# Substitution analysis of a nanobody designed against KhpA

The target was the RNA-binding protein KhpA from an unclassified Candidatus Dependentiae; the sequence may represent one domain.

Target sequence: MIKDLVEYTIKKIVEEPEKVSVIETQEGKRIVLEVRVASVDVGKVIGKEGRTIKALRNMVSALSEKDSEFLLDVVEAK

Starting nanobody sequence: QVQLQESGGGLVQAGGSLRLSCAASGSIISILATDWDRQAPGKQRELVATIFSDGSTEYADSVKGRFTISRDNAKNTVYLQMNSLKPEDTAVYYCNADILISRRTILMYWGQGTQVTVSS

Structure prediction before any mutation:
Amino acid sequence: MIKDLVEYTIKKIVEEPEKVSVIETQEGKRIVLEVRVASVDVGKVIGKEGRTIKALRNMVSALSEKDSEFLLDVVEAK
Amino acid sequence: QVQLQESGGGLVQAGGSLRLSCAASGSIISILATDWDRQAPGKQRELVATIFSDGSTEYADSVKGRFTISRDNAKNTVYLQMNSLKPEDTAVYYCNADILISRRTILMYWGQGTQVTVSS
Repeated sequence: MIKDLVEYTIKKIVEEPEKVSVIETQEGKRIVLEVRVASVDVGKVIGKEGRTIKALRNMVSALSEKDSEFLLDVVEAK
Repeated sequence: QVQLQESGGGLVQAGGSLRLSCAASGSIISILATDWDRQAPGKQRELVATIFSDGSTEYADSVKGRFTISRDNAKNTVYLQMNSLKPEDTAVYYCNADILISRRTILMYWGQGTQVTVSS
């Protein structure tokens, strides 16, 4: 659902889409989406001045249920 | 670890002002973007204002001209100055930020929220 949309979107903007994964973890009321990308792609997910990662977060917020709290973390894939 | 702490909420009469603070602490390389969101009871969370790393700002139409977001990089603190407050501004206000904690790791952090109540 939201995880799949985030994964799809990230794969469209990165250089190495085959290394993209999104792991969803429920931590109480908080849902953590951990986006893993290749090292070369971390900057692409951030975007200039952080605008791309902010846009991704806004997308997640707009699609989330009332009272859901989503975190969107970006880490380098091993 | 990084923590965001909001402060400055309270009860204020319509037409009044409040200034919210969002202080970041912990191991931080840089703060990329910071938002203020708000959520009224029974409503969906609403984006209020954003400040980006270059200092540019964006506002929801409902608060333009009344609210101002600003940043003090020396204190890792973002402010929301709220003027001409209306009862419909009553909500819990949350800050959230994208924070670079290492060269290739960006984590999102949320504060606990601070209540703003505007009486008519």

The site comprised a helical surface of the target (Ser39, Val42, Ile46, Arg51, Ile53, Lys54, Arg57), the loop around Glu49, and a strand running from Leu71 toward Glu76. The nanobody's CDR2 faced Glu49, Arg51 and Lys54, its CDR1 reached Ile46 and Lys54, and its CDR3 lay along the strand and neighboring helices. Nanobody residues are numbered sequentially, not by an antibody scheme.

All structures, and all verdicts on whether binding rose, fell or held, were computed rather than measured. Each mutant was built on and compared with the template, meaning the best design up to that point.

## 1. S53K

Ser53, in the binder's CDR2, hydrogen-bonded to target Glu49, including its backbone. The mutant ranked about level with the template and was not retained. The model could not place Lys53 reliably, so there was no evidence that its positive charge paired with the glutamate.

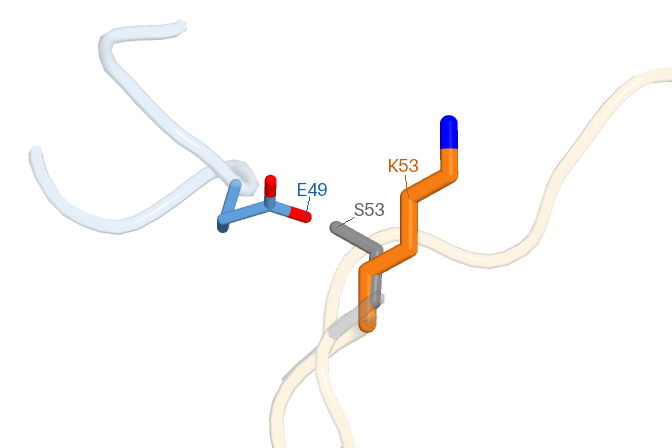
The S53K substitution beside target Glu49, with the old side chain in gray, the new one in orange and the target in blue. Each close-up shows one of several predicted models, with close polar atoms joined by dashes; a bond that most other predictions lack is treated as absent in the text.

## 2. D54N

The backbone of binder Asp54 hydrogen-bonded to target Glu49, an arrangement that brought like charges close together. Predicted affinity was essentially unchanged, and the template stood. Asn54 still rested against Glu49 without the repulsion, but hydrogen bonds to that residue from binder positions 53 and 54 were lost, while binder Arg104 gained a backbone bond to target Glu76. These gains and losses may have canceled.

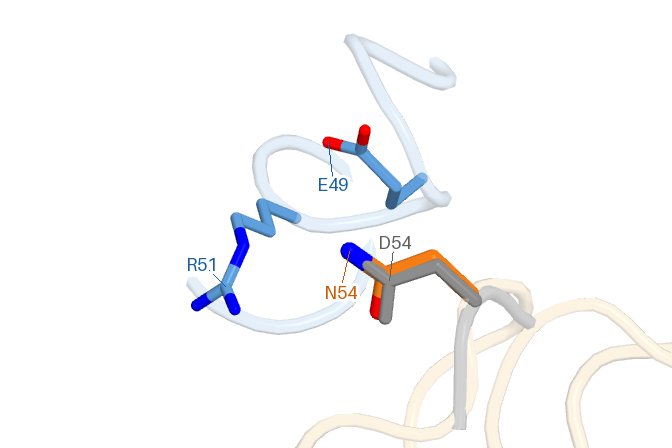
The D54N substitution with target Glu49 and Arg51.

## 3. F52Y

Phe52 of the binder's CDR2 lay against target Arg51 and Lys54, whose long side chains offer a good surface for an aromatic ring. The predicted effect was neutral, and Phe52 was kept. Tyrosine made the same contacts, and its hydroxyl apparently added nothing.

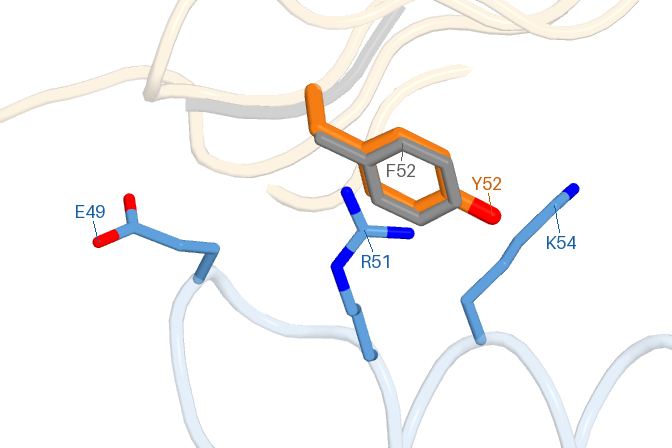
The F52Y substitution with target Glu49, Arg51 and Lys54.

## 4. R104Y

In CDR3, binder Arg104 contacted target Ser39, Val42 and Glu76. The mutant ranked higher and became the template. Tyr104 kept those partners and added a backbone-to-backbone hydrogen bond with Glu76. Elsewhere, binder Met108 reached target Phe70, and binder Trp110 left target Leu71. A rigid ring probably covered this partly nonpolar patch better than a flexible, charged chain, helping to settle the loop against the strand.

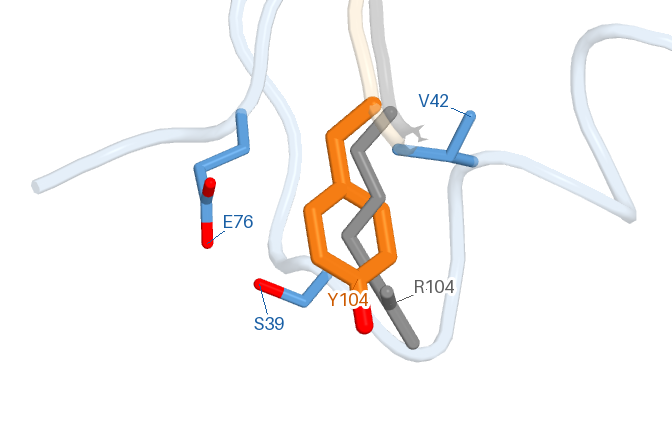
The R104Y substitution with target Ser39, Val42 and Glu76.

## 5. I106L

Binder Ile106 sat among target Ile46, Ile53 and Val74, with its backbone hydrogen-bonded to that of Val74. Predicted affinity increased, and the substitution was carried forward. Leu106 preserved the backbone bond but packed only against Ile46. Binder Leu32 moved from target Ile46 to Glu49, and framework Arg45 formed a salt bridge with target Glu69, while some packing against target Lys54 and Arg57 was lost. Leucine's different branching may have let the binder seat more comfortably, although the local contacts alone did not explain the gain.

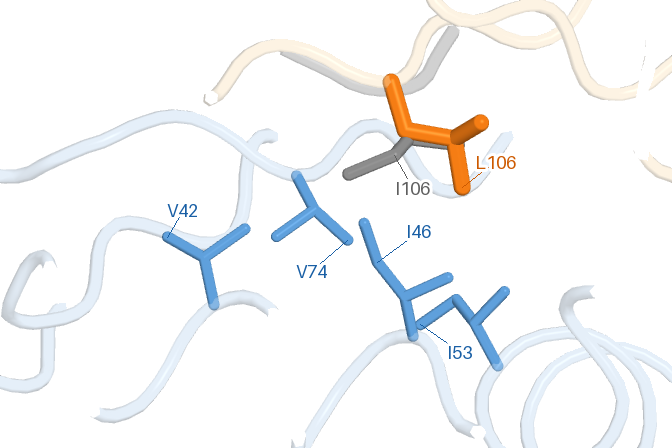
The I106L substitution with target Val42, Ile46, Ile53 and Val74.

## 6. L32I + M108N

Leu32 in the binder's CDR1 touched target Glu49 and Gly50. Met108 in CDR3 lay against target Arg57 and Leu71 and hydrogen-bonded through its backbone to target Asp73. The double mutant was more likely to bind, by the model, and replaced the template.

Ile32 only grazed the target, whereas Asn108 kept the methionine's contacts and added a hydrogen bond to Arg57. Packing of binder Asp35 against target Lys54, and of binder Leu106 against target Ile53, returned. A small polar amide plausibly suited the space between the arginine and the strand, but neither substitution was tested alone.

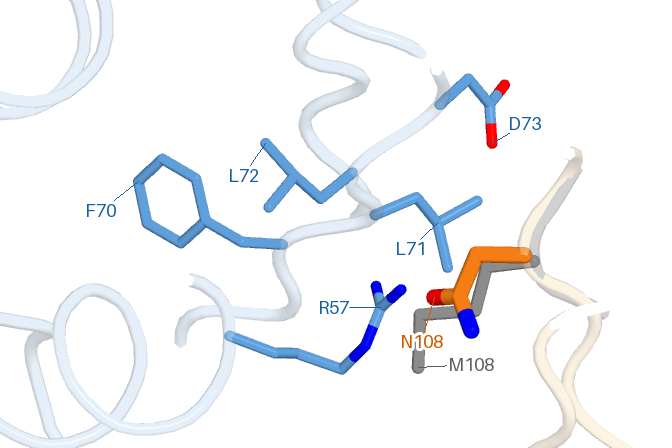
The M108N substitution with target Arg57, Phe70, Leu71, Leu72 and Asp73.

## 7. S53T + I99L

Binder Ser53 hydrogen-bonded to target Glu49, while Ile99 in CDR3 had no persistent contact with the target. The predicted effect was strongly positive, and both substitutions entered the template.

Thr53 kept the hydrogen bond, engaged the backbone of Glu49 as well, and packed against that residue. Leu99 remained out of steady contact. Binder Asp35 gained a salt bridge to target Arg57, Phe52 reached target Gly50, and framework Gln39 bonded to target Asp67, although binder Asn108 released Arg57. Threonine retains serine's hydroxyl and adds a methyl group that restricts its motion, which may have steadied CDR2 on the target loop. An indirect contribution from Leu99 could not be excluded.

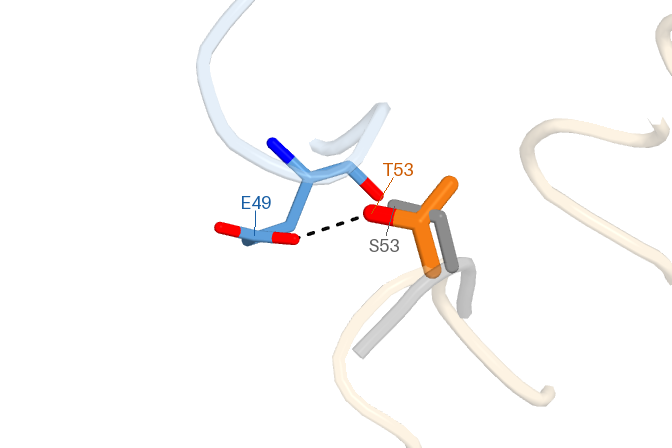
The S53T substitution beside target Glu49.

## 8. F52A + L107M

Binder Phe52 now spanned target Glu49, Gly50, Arg51 and Lys54, and binder Leu107 rested on target Asp73. The mutant ranked far lower and was discarded. Neither new residue could be positioned with confidence. Removal of the broad aromatic surface was the likelier cause, though the methionine may have contributed.

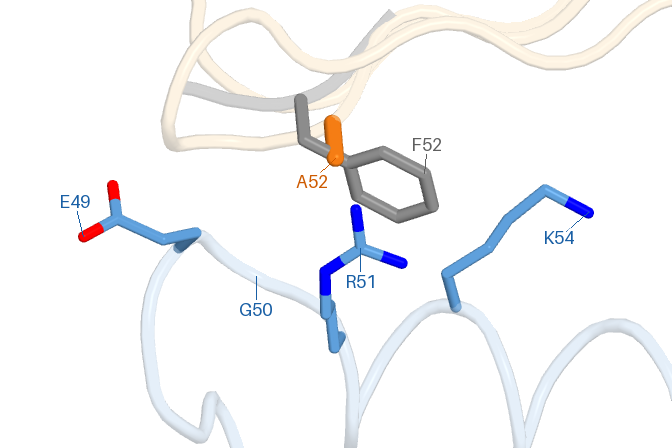
The F52A substitution, laid onto the template's pose, with target Glu49, Gly50, Arg51 and Lys54.

## 9. F52H + L100S

This mutant also replaced the binder's Phe52 ring, which covered target Glu49 through Arg51 and Lys54, together with CDR3 Leu100, which brushed target Ile46. Predicted affinity decreased sharply, and the template was kept.

His52 hydrogen-bonded to and packed against Arg51 but lost the other partners, and Ser100 made no lasting contact. Neighboring Thr53 lost hydrogen bonds to target Glu49, and new polar contacts to target Arg51 and Arg57 did not compensate. A smaller, more polar ring probably supported CDR2 less well than phenylalanine or tyrosine, although the effect of L100S was not separated.

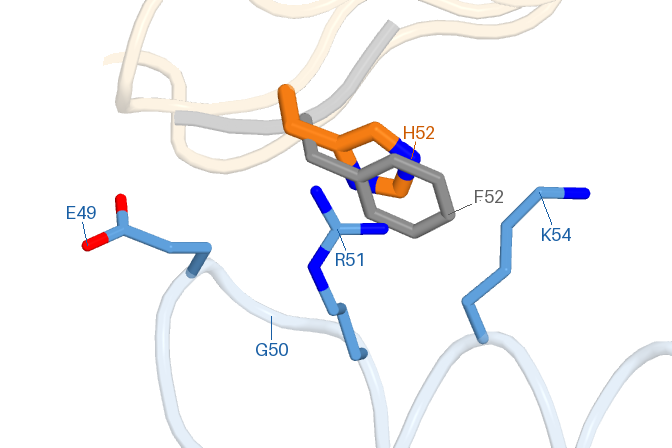
The F52H substitution with target Glu49, Gly50, Arg51 and Lys54.

## 10. A33P + D54N

Ala33 in the binder's CDR1 lightly touched target Gly50, Lys54 and Arg57, and binder Asp54 lay against target Glu49. By the model, this mutant was much less likely to bind, and it was dropped.

Pro33 pressed against target Gly50, Ile53 and Lys54, while Asn54 kept the backbone bond to Glu49. However, binder Phe52 lost target Gly50, and Thr53 lost a hydrogen bond to Glu49. Because D54N had been neutral on an earlier template, proline was the stronger suspect; its ring may have crowded the helix and displaced CDR2.

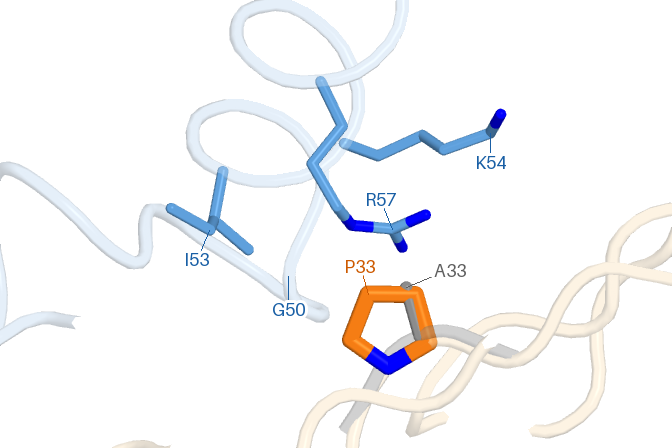
The A33P substitution with target Gly50, Ile53, Lys54 and Arg57.

## 11. N96D + N108L

Binder Asn96 made only marginal contact with target Arg57. Binder Asn108 lay along target Leu71 and Leu72, hydrogen-bonding to the Leu72 backbone and, through its own backbone, to Asp73. The mutant ranked much worse and was not adopted.

The binder shifted on the target. Asp96 touched Arg57 without forming a salt bridge, and Leu108 moved to Arg57 and Phe70, bonding to the Phe70 backbone. Framework contacts with target Lys66 and Asp67 disappeared. Leucine cannot form side-chain hydrogen bonds, which may have let CDR3 slip along the strand, but Asp96 could also have driven the movement.

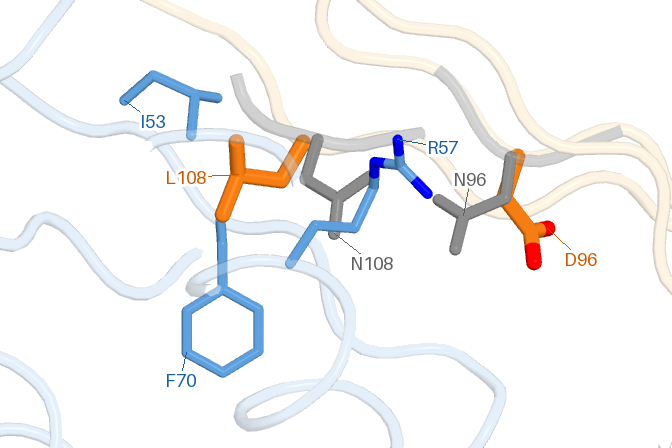
The N108L and N96D substitutions, with the old binder laid onto the new pose, and target Ile53, Arg57 and Phe70.

## 12. S56D + N108D

Ser56 in the binder's CDR2 hydrogen-bonded to target Arg51, and Asn108 held the target strand from Leu71 to Asp73. The predicted effect was strongly negative, leaving the template in place.

Asp56 formed a salt bridge with Arg51, as did binder Asp54, and Asp108 formed one with target Arg57 while keeping the strand contacts. The links from binder Gln39 to target Asp67 and from Phe52 to target Gly50 were lost. The contacts did not readily explain so large a decline. Both arginines already had acidic partners, so further carboxylates may have added repulsion and desolvation cost for little return.

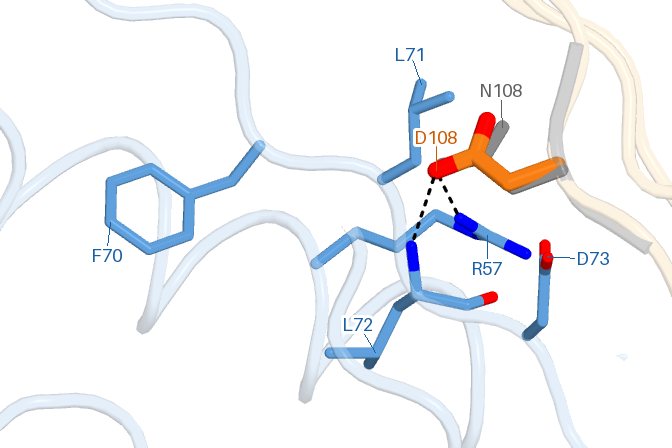
The N108D substitution with target Arg57, Phe70, Leu71, Leu72 and Asp73.

## 13. R103D

Arg103 in the binder's CDR3 only skimmed target Val42. Reversing its charge left predicted affinity about the same, and the template was unchanged. Asp103 was equally peripheral, suggesting that this side chain mostly faced solvent.

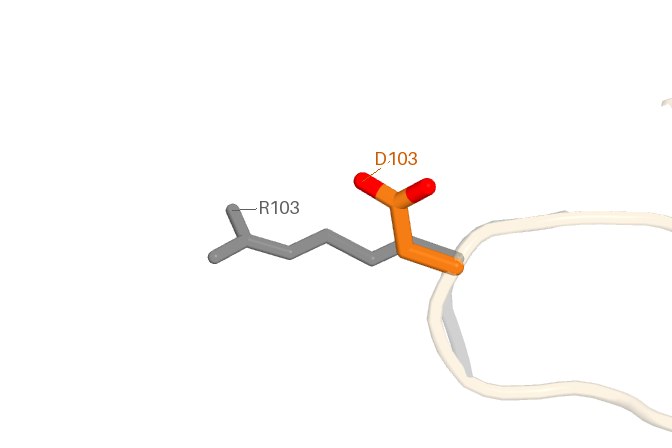
The R103D substitution, with no target residue near enough to be drawn.

## 14. D35W

Binder Asp35 formed salt bridges with target Lys54 and Arg57. The mutant ranked far below the template and was set aside. Trp35 packed against both residues but could not balance their charge. Binder Thr53 also lost its backbone pairing with target Glu49, Asp98 left target Ile53, and Gln39 left target Asp67. Both the missing carboxylate and the added bulk probably disturbed the interface.

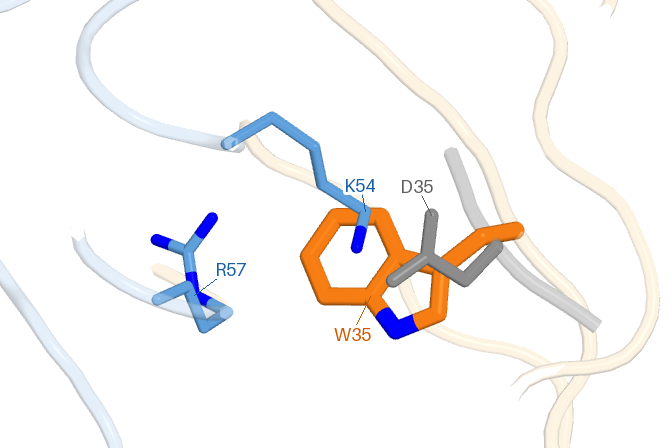
The D35W substitution with target Lys54 and Arg57.

## 15. D98S

Asp98 in the binder's CDR3 lay against target Ile53 and Arg57 and formed a salt bridge with the latter. Predicted affinity fell steeply, so the aspartate was retained. Ser98 still hydrogen-bonded to Arg57 and now touched target Lys54, but the binder shifted, losing the packing of Asp35 against Lys54 and the framework contacts with target Lys66 and Asp67. A neutral hydroxyl appeared insufficient to replace the ion pair as an anchor.

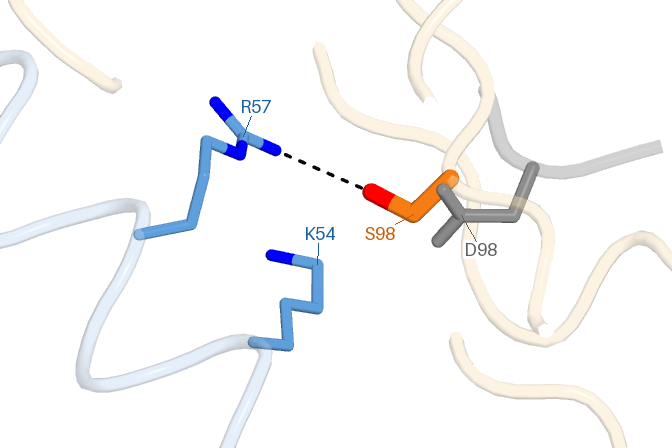
The D98S substitution, with the old binder laid onto the new pose, and target Lys54 and Arg57.

## 16. Y104H

Binder Tyr104 covered target Ser39, Val42 and Glu76 and paired with the Glu76 backbone. The mutant ranked about equally, and tyrosine was kept. His104 no longer packed against Glu76 but preserved the other contacts, including the backbone bond. The position therefore seemed to favor a flat ring without requiring tyrosine specifically.

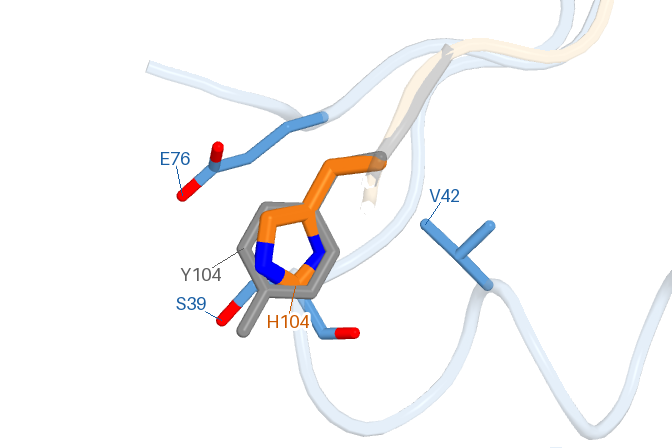
The Y104H substitution with target Ser39, Val42 and Glu76.

## 17. T105P

Binder Thr105 lay in slight contact with target Val74 and Val75, between CDR3 residues that paired with the target strand. The mutant was far less likely to bind, by the model, and was rejected.

Pro105 packed against Val75, and binder Asn96, Asp98 and Asn108 gained polar contacts with target Lys54 or Arg57. However, Asp35 lost its salt bridge to Arg57, Thr50 left Lys54, and Gln39 left target Asp67. Proline's constrained backbone may have reshaped CDR3 and rearranged the charged center of the interface.

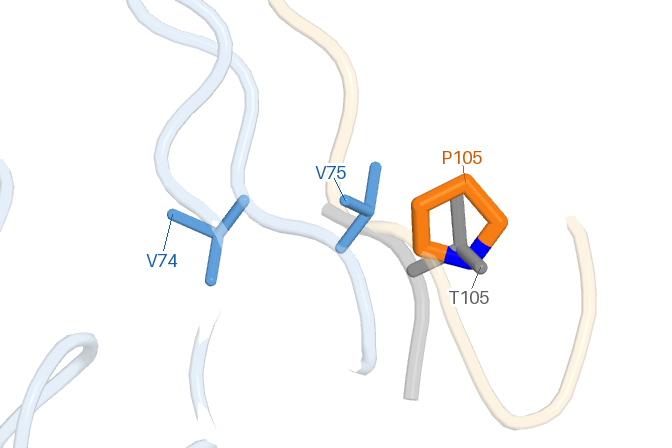
The T105P substitution with target Val74 and Val75.

## Final design

The best design was mutant 7, which carried L32I + S53T + I99L + R104Y + I106L + M108N. It ranked far higher than the starting nanobody, and its interface was predicted with confidence.

Final nanobody sequence: QVQLQESGGGLVQAGGSLRLSCAASGSIISIIATDWDRQAPGKQRELVATIFTDGSTEYADSVKGRFTISRDNAKNTVYLQMNSLKPEDTAVYYCNADLLISRYTLLNYWGQGTQVTVSS

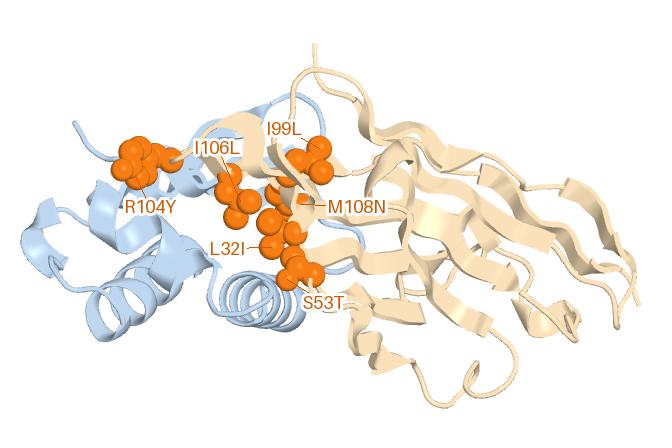
The whole final complex, with the target in pale blue, the binder in pale orange and side chains that differ from the start as orange spheres.

## What the predictions favored

At the center, target Lys54 and Arg57 called for acidic partners at binder positions 35 and 98; replacing either aspartate alone was strongly unfavorable in the model. At the target's Glu49 loop and Arg51, the predictions favored a large aromatic residue at binder position 52 and a small hydroxyl-bearing one at 53, with threonine in the best design. Binder Ser56 and Glu58 supplied polar partners for Arg51.

Along the target strand, the favored CDR3 paired its backbone with Asp73, Val74 and Glu76. It placed a ring at position 104 against target Ser39 and Val42, leucine at 106 against target Ile46, Ile53 and Val74, and asparagine at 108 beside target Leu72. Binder position 103 tolerated either charge.

The predictions argued against proline at binder position 105 and bulk in place of Asp35. With less certainty, because these changes came in pairs, they also disfavored proline at 33, smaller residues at 52, leucine at 108 and extra acidic residues near the target's already paired arginines. New contacts did not improve predicted binding when they came at the expense of the existing network.